# A minibinder against a Bdellovibrionales cupin

The target is a Cupin 2 conserved barrel domain-containing protein from Bdellovibrionales, or possibly one domain of it. Its site spans a helix and neighbouring loops and strands.

Target sequence: MKITRWTAEIPPSKNILIQLIQAEGLDYSEIEIKSGLKLTNNRTQLREFIQIVSGELIFNLSGTQFALRAGDKLELPPNTLYSYSNLKNESCLFLNSKTI

Starting binder, 81 residues: GITTVRDGIRTVEYPSRFSKDFRRALLAGYARVKRGEISRAEAVRELARRFPENADRIAYLLVALPAYDPEFVARIERAVQ

Every structure and outcome here is computed, not measured in an assay. Each design is made from and compared with the baseline, the best binder so far. Residues belong to the binder unless marked as the target's.

## The binder's helices and adjoining loop

Design 1. Is p.Ala67Leu predicted to be affinity-enhancing, affinity-reducing or affinity-neutral?

Result: Affinity-neutral in the prediction. Either side chain, in helix 3, rests against target Ala8. Contacts shift elsewhere, but the added bulk brings no evident benefit, and alanine stays.

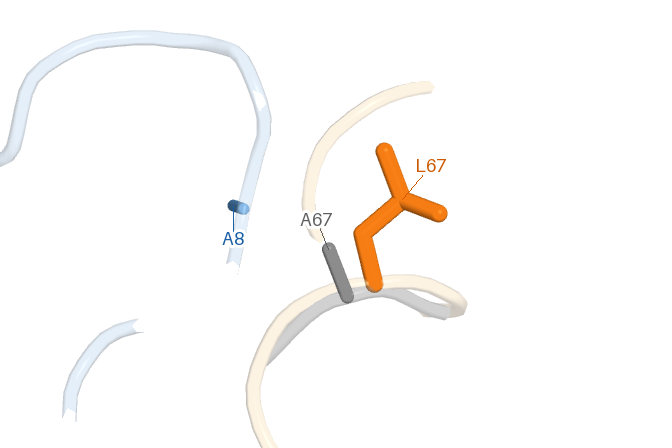
The p.Ala67Leu substitution beside target Ala8, with the old side chain gray, the new one orange and the target blue. Here and below, any dashes link polar atoms that lie close in one sampled model; a bond that most other predictions lack is treated as absent in the text.

Design 2. Say the binder carries p.Ser16Trp/p.Ile76Tyr. Gain, loss or no real change in predicted binding?

Result: Loss. In the baseline, loop residue Ser16 lies against target Gly25 and Leu26 and hydrogen-bonds to target Asp27, while Ile76 in helix 4 has no steady partner. The variant cannot be placed reliably. Tryptophan may crowd the loop, but neither substitution is tested alone.

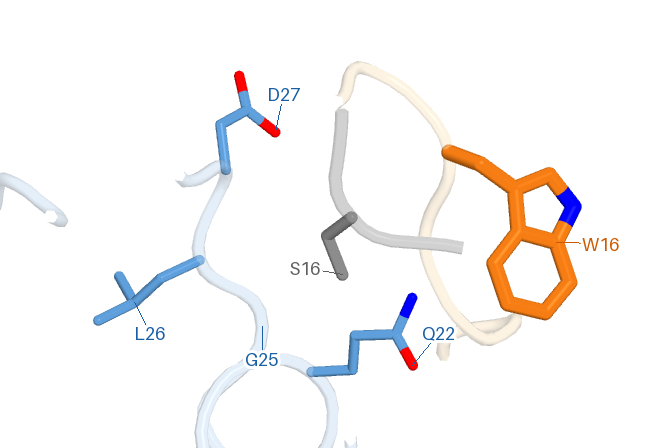
The p.Ser16Trp substitution overlaid on the baseline pose, near target Gly25, Leu26 and Asp27.

Design 3. Is p.Arg75Leu modelled as a better, worse or equivalent binder?

Result: A far worse predicted binder. Arg75 in helix 4 forms a salt bridge with target Glu24. Leucine cannot pair with that charge, which may explain why no dependable binding arrangement emerges.

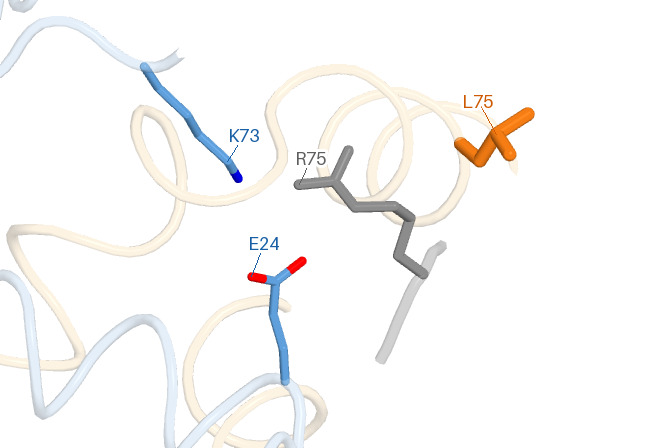
The p.Arg75Leu substitution overlaid on the baseline pose, near target Glu24 and Lys73.

Design 4. Does p.Arg23Leu impair predicted binding?

Result: Yes, severely. Arg23 in helix 1 lies against target Ala23 and Gly25, where the target helix ends. With leucine, the binder's position becomes uncertain; a shorter, nonpolar side chain may suit that helix end poorly.

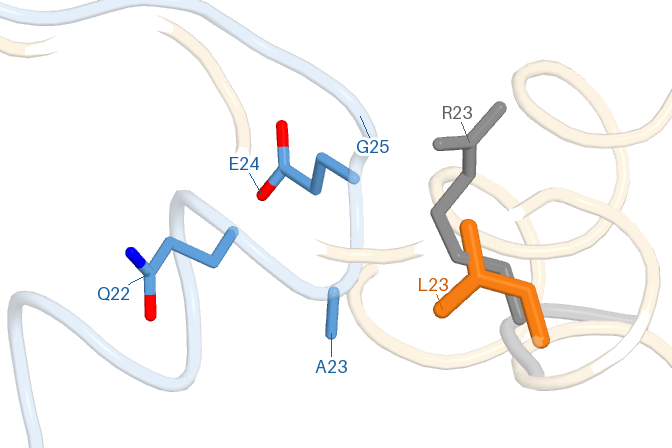
The p.Arg23Leu substitution beside target Gln22 through Gly25.

Design 5. Does p.Phe18Ala raise computed binding?

Result: It doesn't; it lowers it sharply. The loop's Phe18 covers target Gln19, Gln22 and Ala23. Alanine's methyl group probably cannot replace that broad surface, and the modelled complex is unreliable.

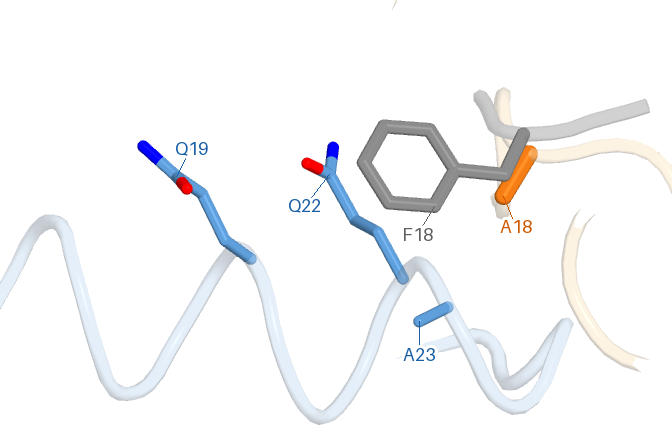
The p.Phe18Ala substitution beside target Gln19, Gln22 and Ala23.

## The paired strands

Design 6. How does p.Val12Thr alter the predicted interaction?

Result: It is greatly enhanced, and this becomes the baseline. Position 12 in strand 2 keeps its backbone pairing with target Glu30, while Arg17 gains a backbone hydrogen bond to target Gln22. Threonine retains valine's strand-favoring branched shape, and its hydroxyl plausibly suits the polar surroundings better.

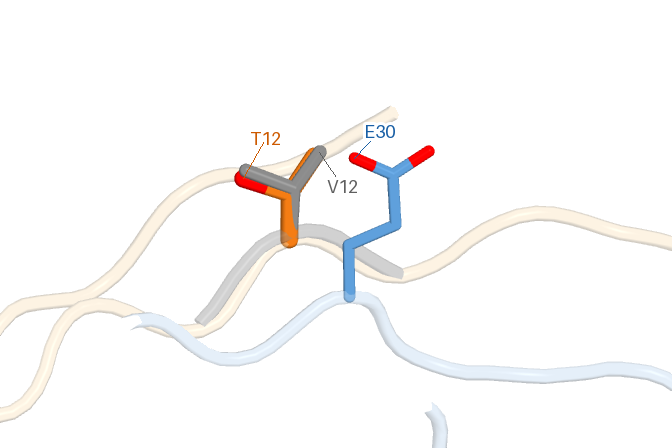
The p.Val12Thr substitution beside target Glu30.

Design 7. Is p.Tyr14His expected to be affinity-enhancing, affinity-reducing or affinity-neutral?

Result: Strongly affinity-reducing, as modelled. Tyr14 in strand 2 pairs its backbone with target Tyr28 and leans on target Tyr28 and Glu30. Histidine keeps only the contacts with target Tyr28, and Glu71 loses its salt bridge to target Lys2. The smaller, more polar ring may cover the strand less well.

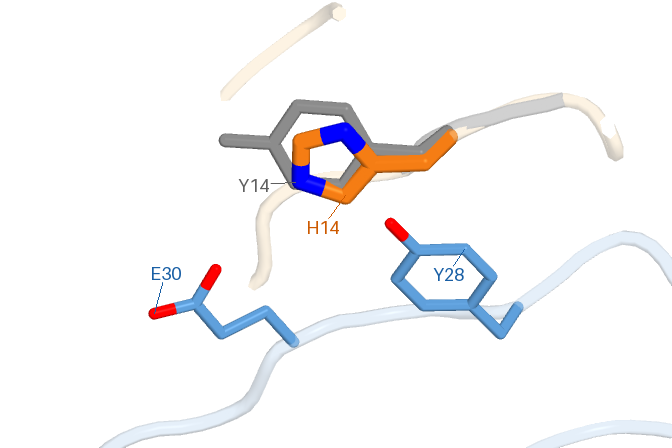
The p.Tyr14His substitution beside target Tyr28 and Glu30.

## Around the target helix

Design 8. Say the binder carries p.Ala67Tyr/p.Tyr68Met. Gain, loss or no real change in modelled binding?

Result: A large loss. In the baseline, Ala67 touches target Trp6 and Ala8. Loop residue Tyr68 nestles among target Leu20, Ile21, Glu24 and Lys73, hydrogen-bonding to that glutamate. The variant has no trustworthy placement; crowding at 67, the missing ring and hydroxyl at 68, or both could be responsible.

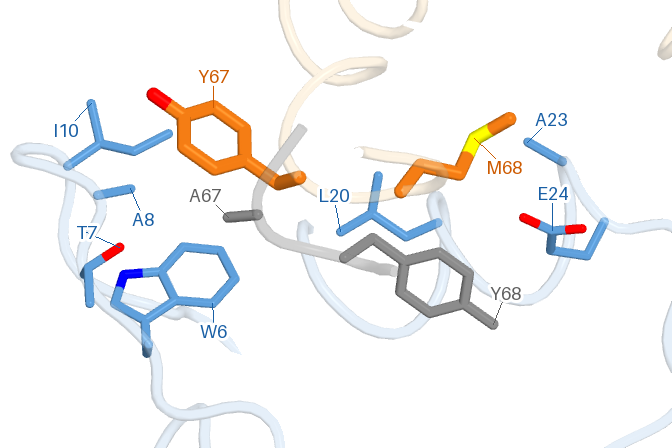
The p.Ala67Tyr/p.Tyr68Met substitutions near target Trp6, Ala8, Leu20 and Glu24.

Design 9. With Thr12 present, is p.Arg23Leu predicted to give a better, worse or equivalent binder?

Result: Far worse again. Arg23 still meets target Ala23 and Gly25 in the baseline, and leucine again leaves the docking uncertain. The altered strand apparently cannot compensate.

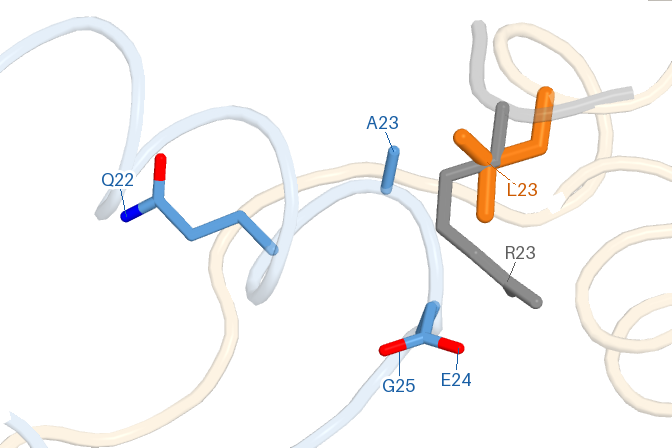
The p.Arg23Leu substitution near target Ala23 and Gly25.

Design 10. Does p.Arg23Tyr impair computed binding?

Result: Yes, severely. No reliable arrangement replaces arginine's fit against target Ala23 and Gly25. Since both leucine and tyrosine fare badly, bulk alone seems insufficient. Arginine's flexibility and positive charge may suit the partly negative end of the target helix.

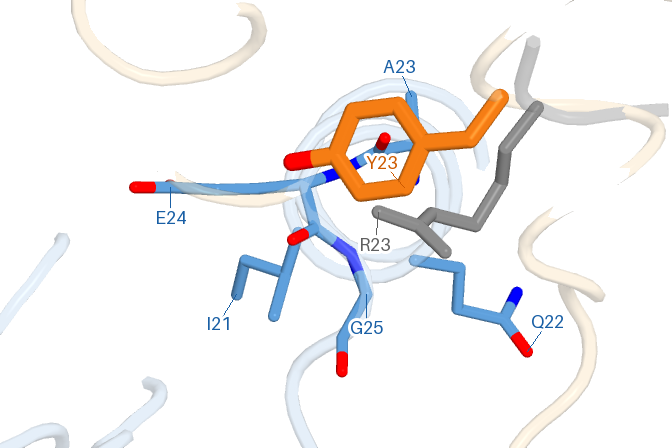
The p.Arg23Tyr substitution overlaid on the baseline pose, near target Ile21 through Gly25.

Design 11. Does p.Gly8Trp/p.Phe18Asn raise predicted binding?

Result: It doesn't; it lowers it greatly. In the baseline, loop residue Gly8 only grazes target Glu32, Lys34 and Leu37, while Phe18 covers target Gln19, Gln22 and Ala23. The variant's placement is unresolved. Harm from losing the ring would agree with design 5, but tryptophan may contribute too.

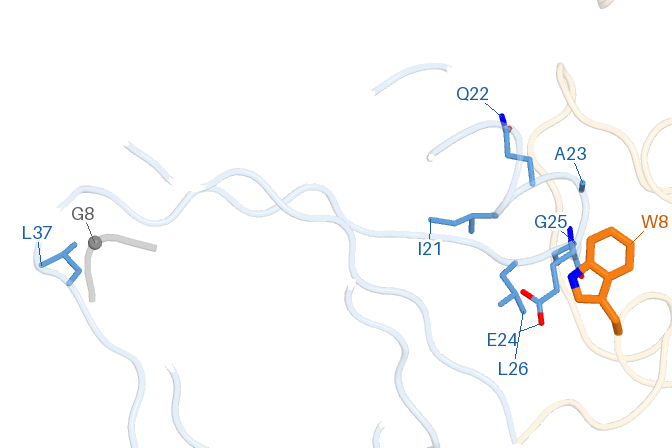
The p.Gly8Trp substitution overlaid on the baseline pose, with target Ile21 through Leu26 and Leu37.

## Helix 3 and the wider interface

Design 12. How does p.Tyr60Asn alter the modelled interaction?

Result: It is enhanced, and Asn60 joins the baseline. Both side chains touch target Ile10 from helix 3, so the contacts do not explain the gain.

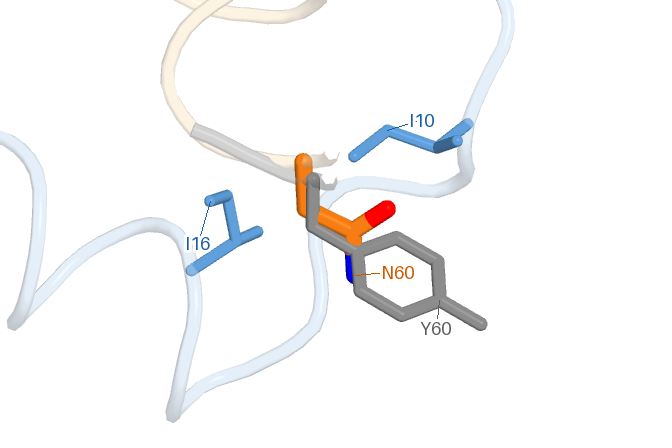
The p.Tyr60Asn substitution beside target Ile10 and Ile16.

Design 13. Is p.Arg57Ala computed to be affinity-enhancing, affinity-reducing or affinity-neutral?

Result: Affinity-neutral in the prediction, so the baseline stands. Alanine keeps arginine's contact from helix 3 to target Gln19. Asn60 trades target Ile10 for target Ile16 and a hydrogen bond to target Gln19, while Leu61 and Ala64 lose touch with target Ile16. These shifts may cancel out.

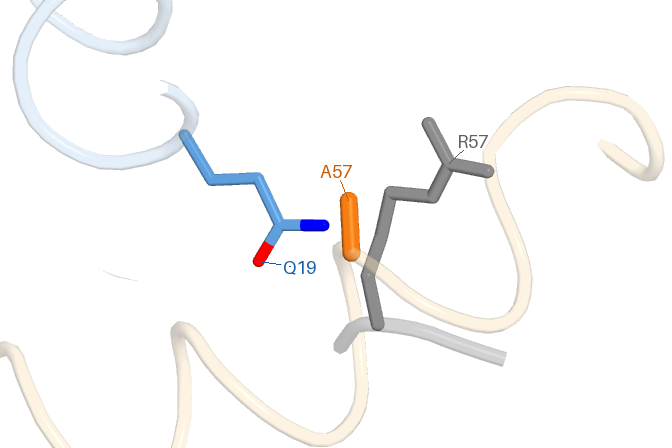
The p.Arg57Ala substitution beside target Gln19.

Design 14. Say the binder carries p.Tyr14Phe. Gain, loss or no real change in expected binding?

Result: No real change, and tyrosine stays. Phenylalanine preserves the backbone pairing and the contacts with target Tyr28 and Glu30. Set beside histidine, this suggests that the six-membered ring matters and the hydroxyl is dispensable.

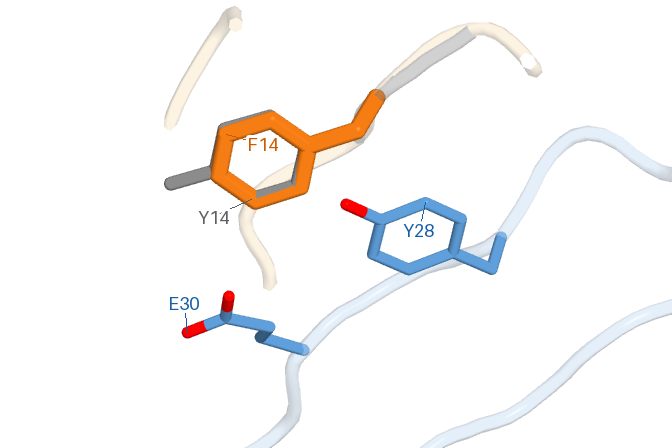
The p.Tyr14Phe substitution beside target Tyr28 and Glu30.

Design 15. Is p.Arg40Tyr/p.Arg57Leu modelled as a better, worse or equivalent binder?

Result: A far worse predicted binder. Position 40 in helix 2 has no consistent target contact with either residue, and Leu57 still touches target Gln19. Tyr68 and Phe72 gain contacts, but Phe18, Asn60 and Leu61 lose target Gln19, Ile10 and Ile16, respectively. That rearrangement may be costly, though neither substitution can be singled out.

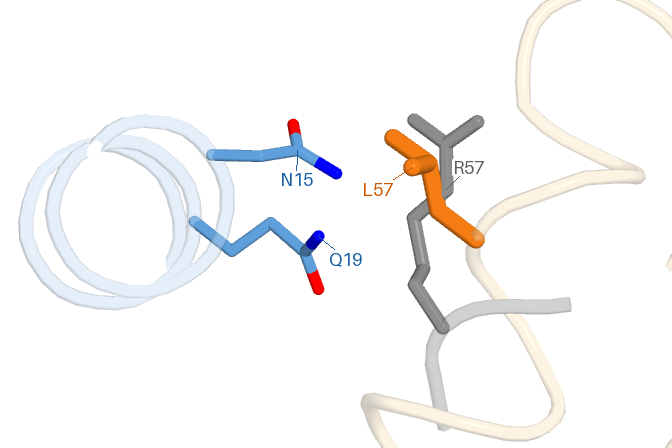
The p.Arg57Leu substitution beside target Asn15 and Gln19.

Design 16. Does p.Arg57Ala/p.Phe72Ser impair predicted binding?

Result: No, it improves it, and both substitutions enter the baseline. Ala57 still touches target Gln19. In helix 4, Phe72 has no steady partner, whereas Ser72 hydrogen-bonds to target Lys73. Asn60 and Tyr68 gain hydrogen bonds to target Gln19 and Gln51, respectively. Because p.Arg57Ala alone is neutral, serine probably supplies the gain, at least alongside Ala57.

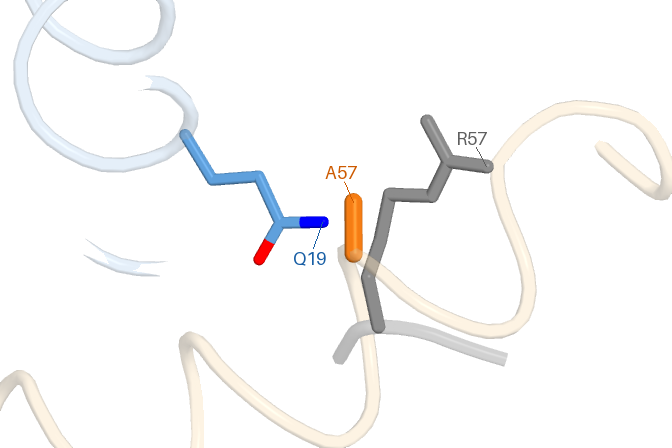
The p.Arg57Ala substitution next to target Gln19.

## The whole interface

Design 16 is the best overall. It carries p.Val12Thr/p.Arg57Ala/p.Tyr60Asn/p.Phe72Ser, has a confidently modelled interface, and is predicted to bind far better than the start.

Final sequence: GITTVRDGIRTTEYPSRFSKDFRRALLAGYARVKRGEISRAEAVRELARRFPENADAIANLLVALPAYDPESVARIERAVQ

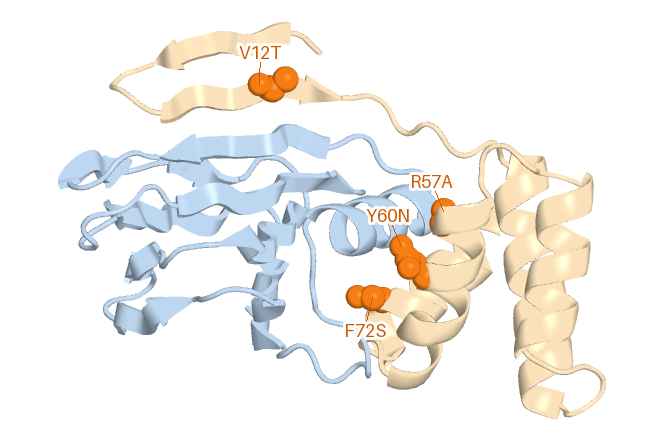
The final complex, with the target pale blue, the binder pale orange and side chains that differ from the start as orange spheres.

The predictions favor a binder strand paired with target Tyr28, Glu30 and Glu32, with threonine at 12 and tyrosine or phenylalanine at 14. Around the target helix, they favor an aromatic Phe18, Arg23 at the helix end, and a positive Arg75 opposite target Glu24. Small polar residues suit positions 60 and 72, with Ser72 tested only alongside Ala57.

They disfavor histidine at 14, alanine at 18, leucine or tyrosine at 23, and leucine at 75. Keeping a small Ser16 and an aromatic Tyr68 also looks preferable, though that evidence comes only from paired substitutions.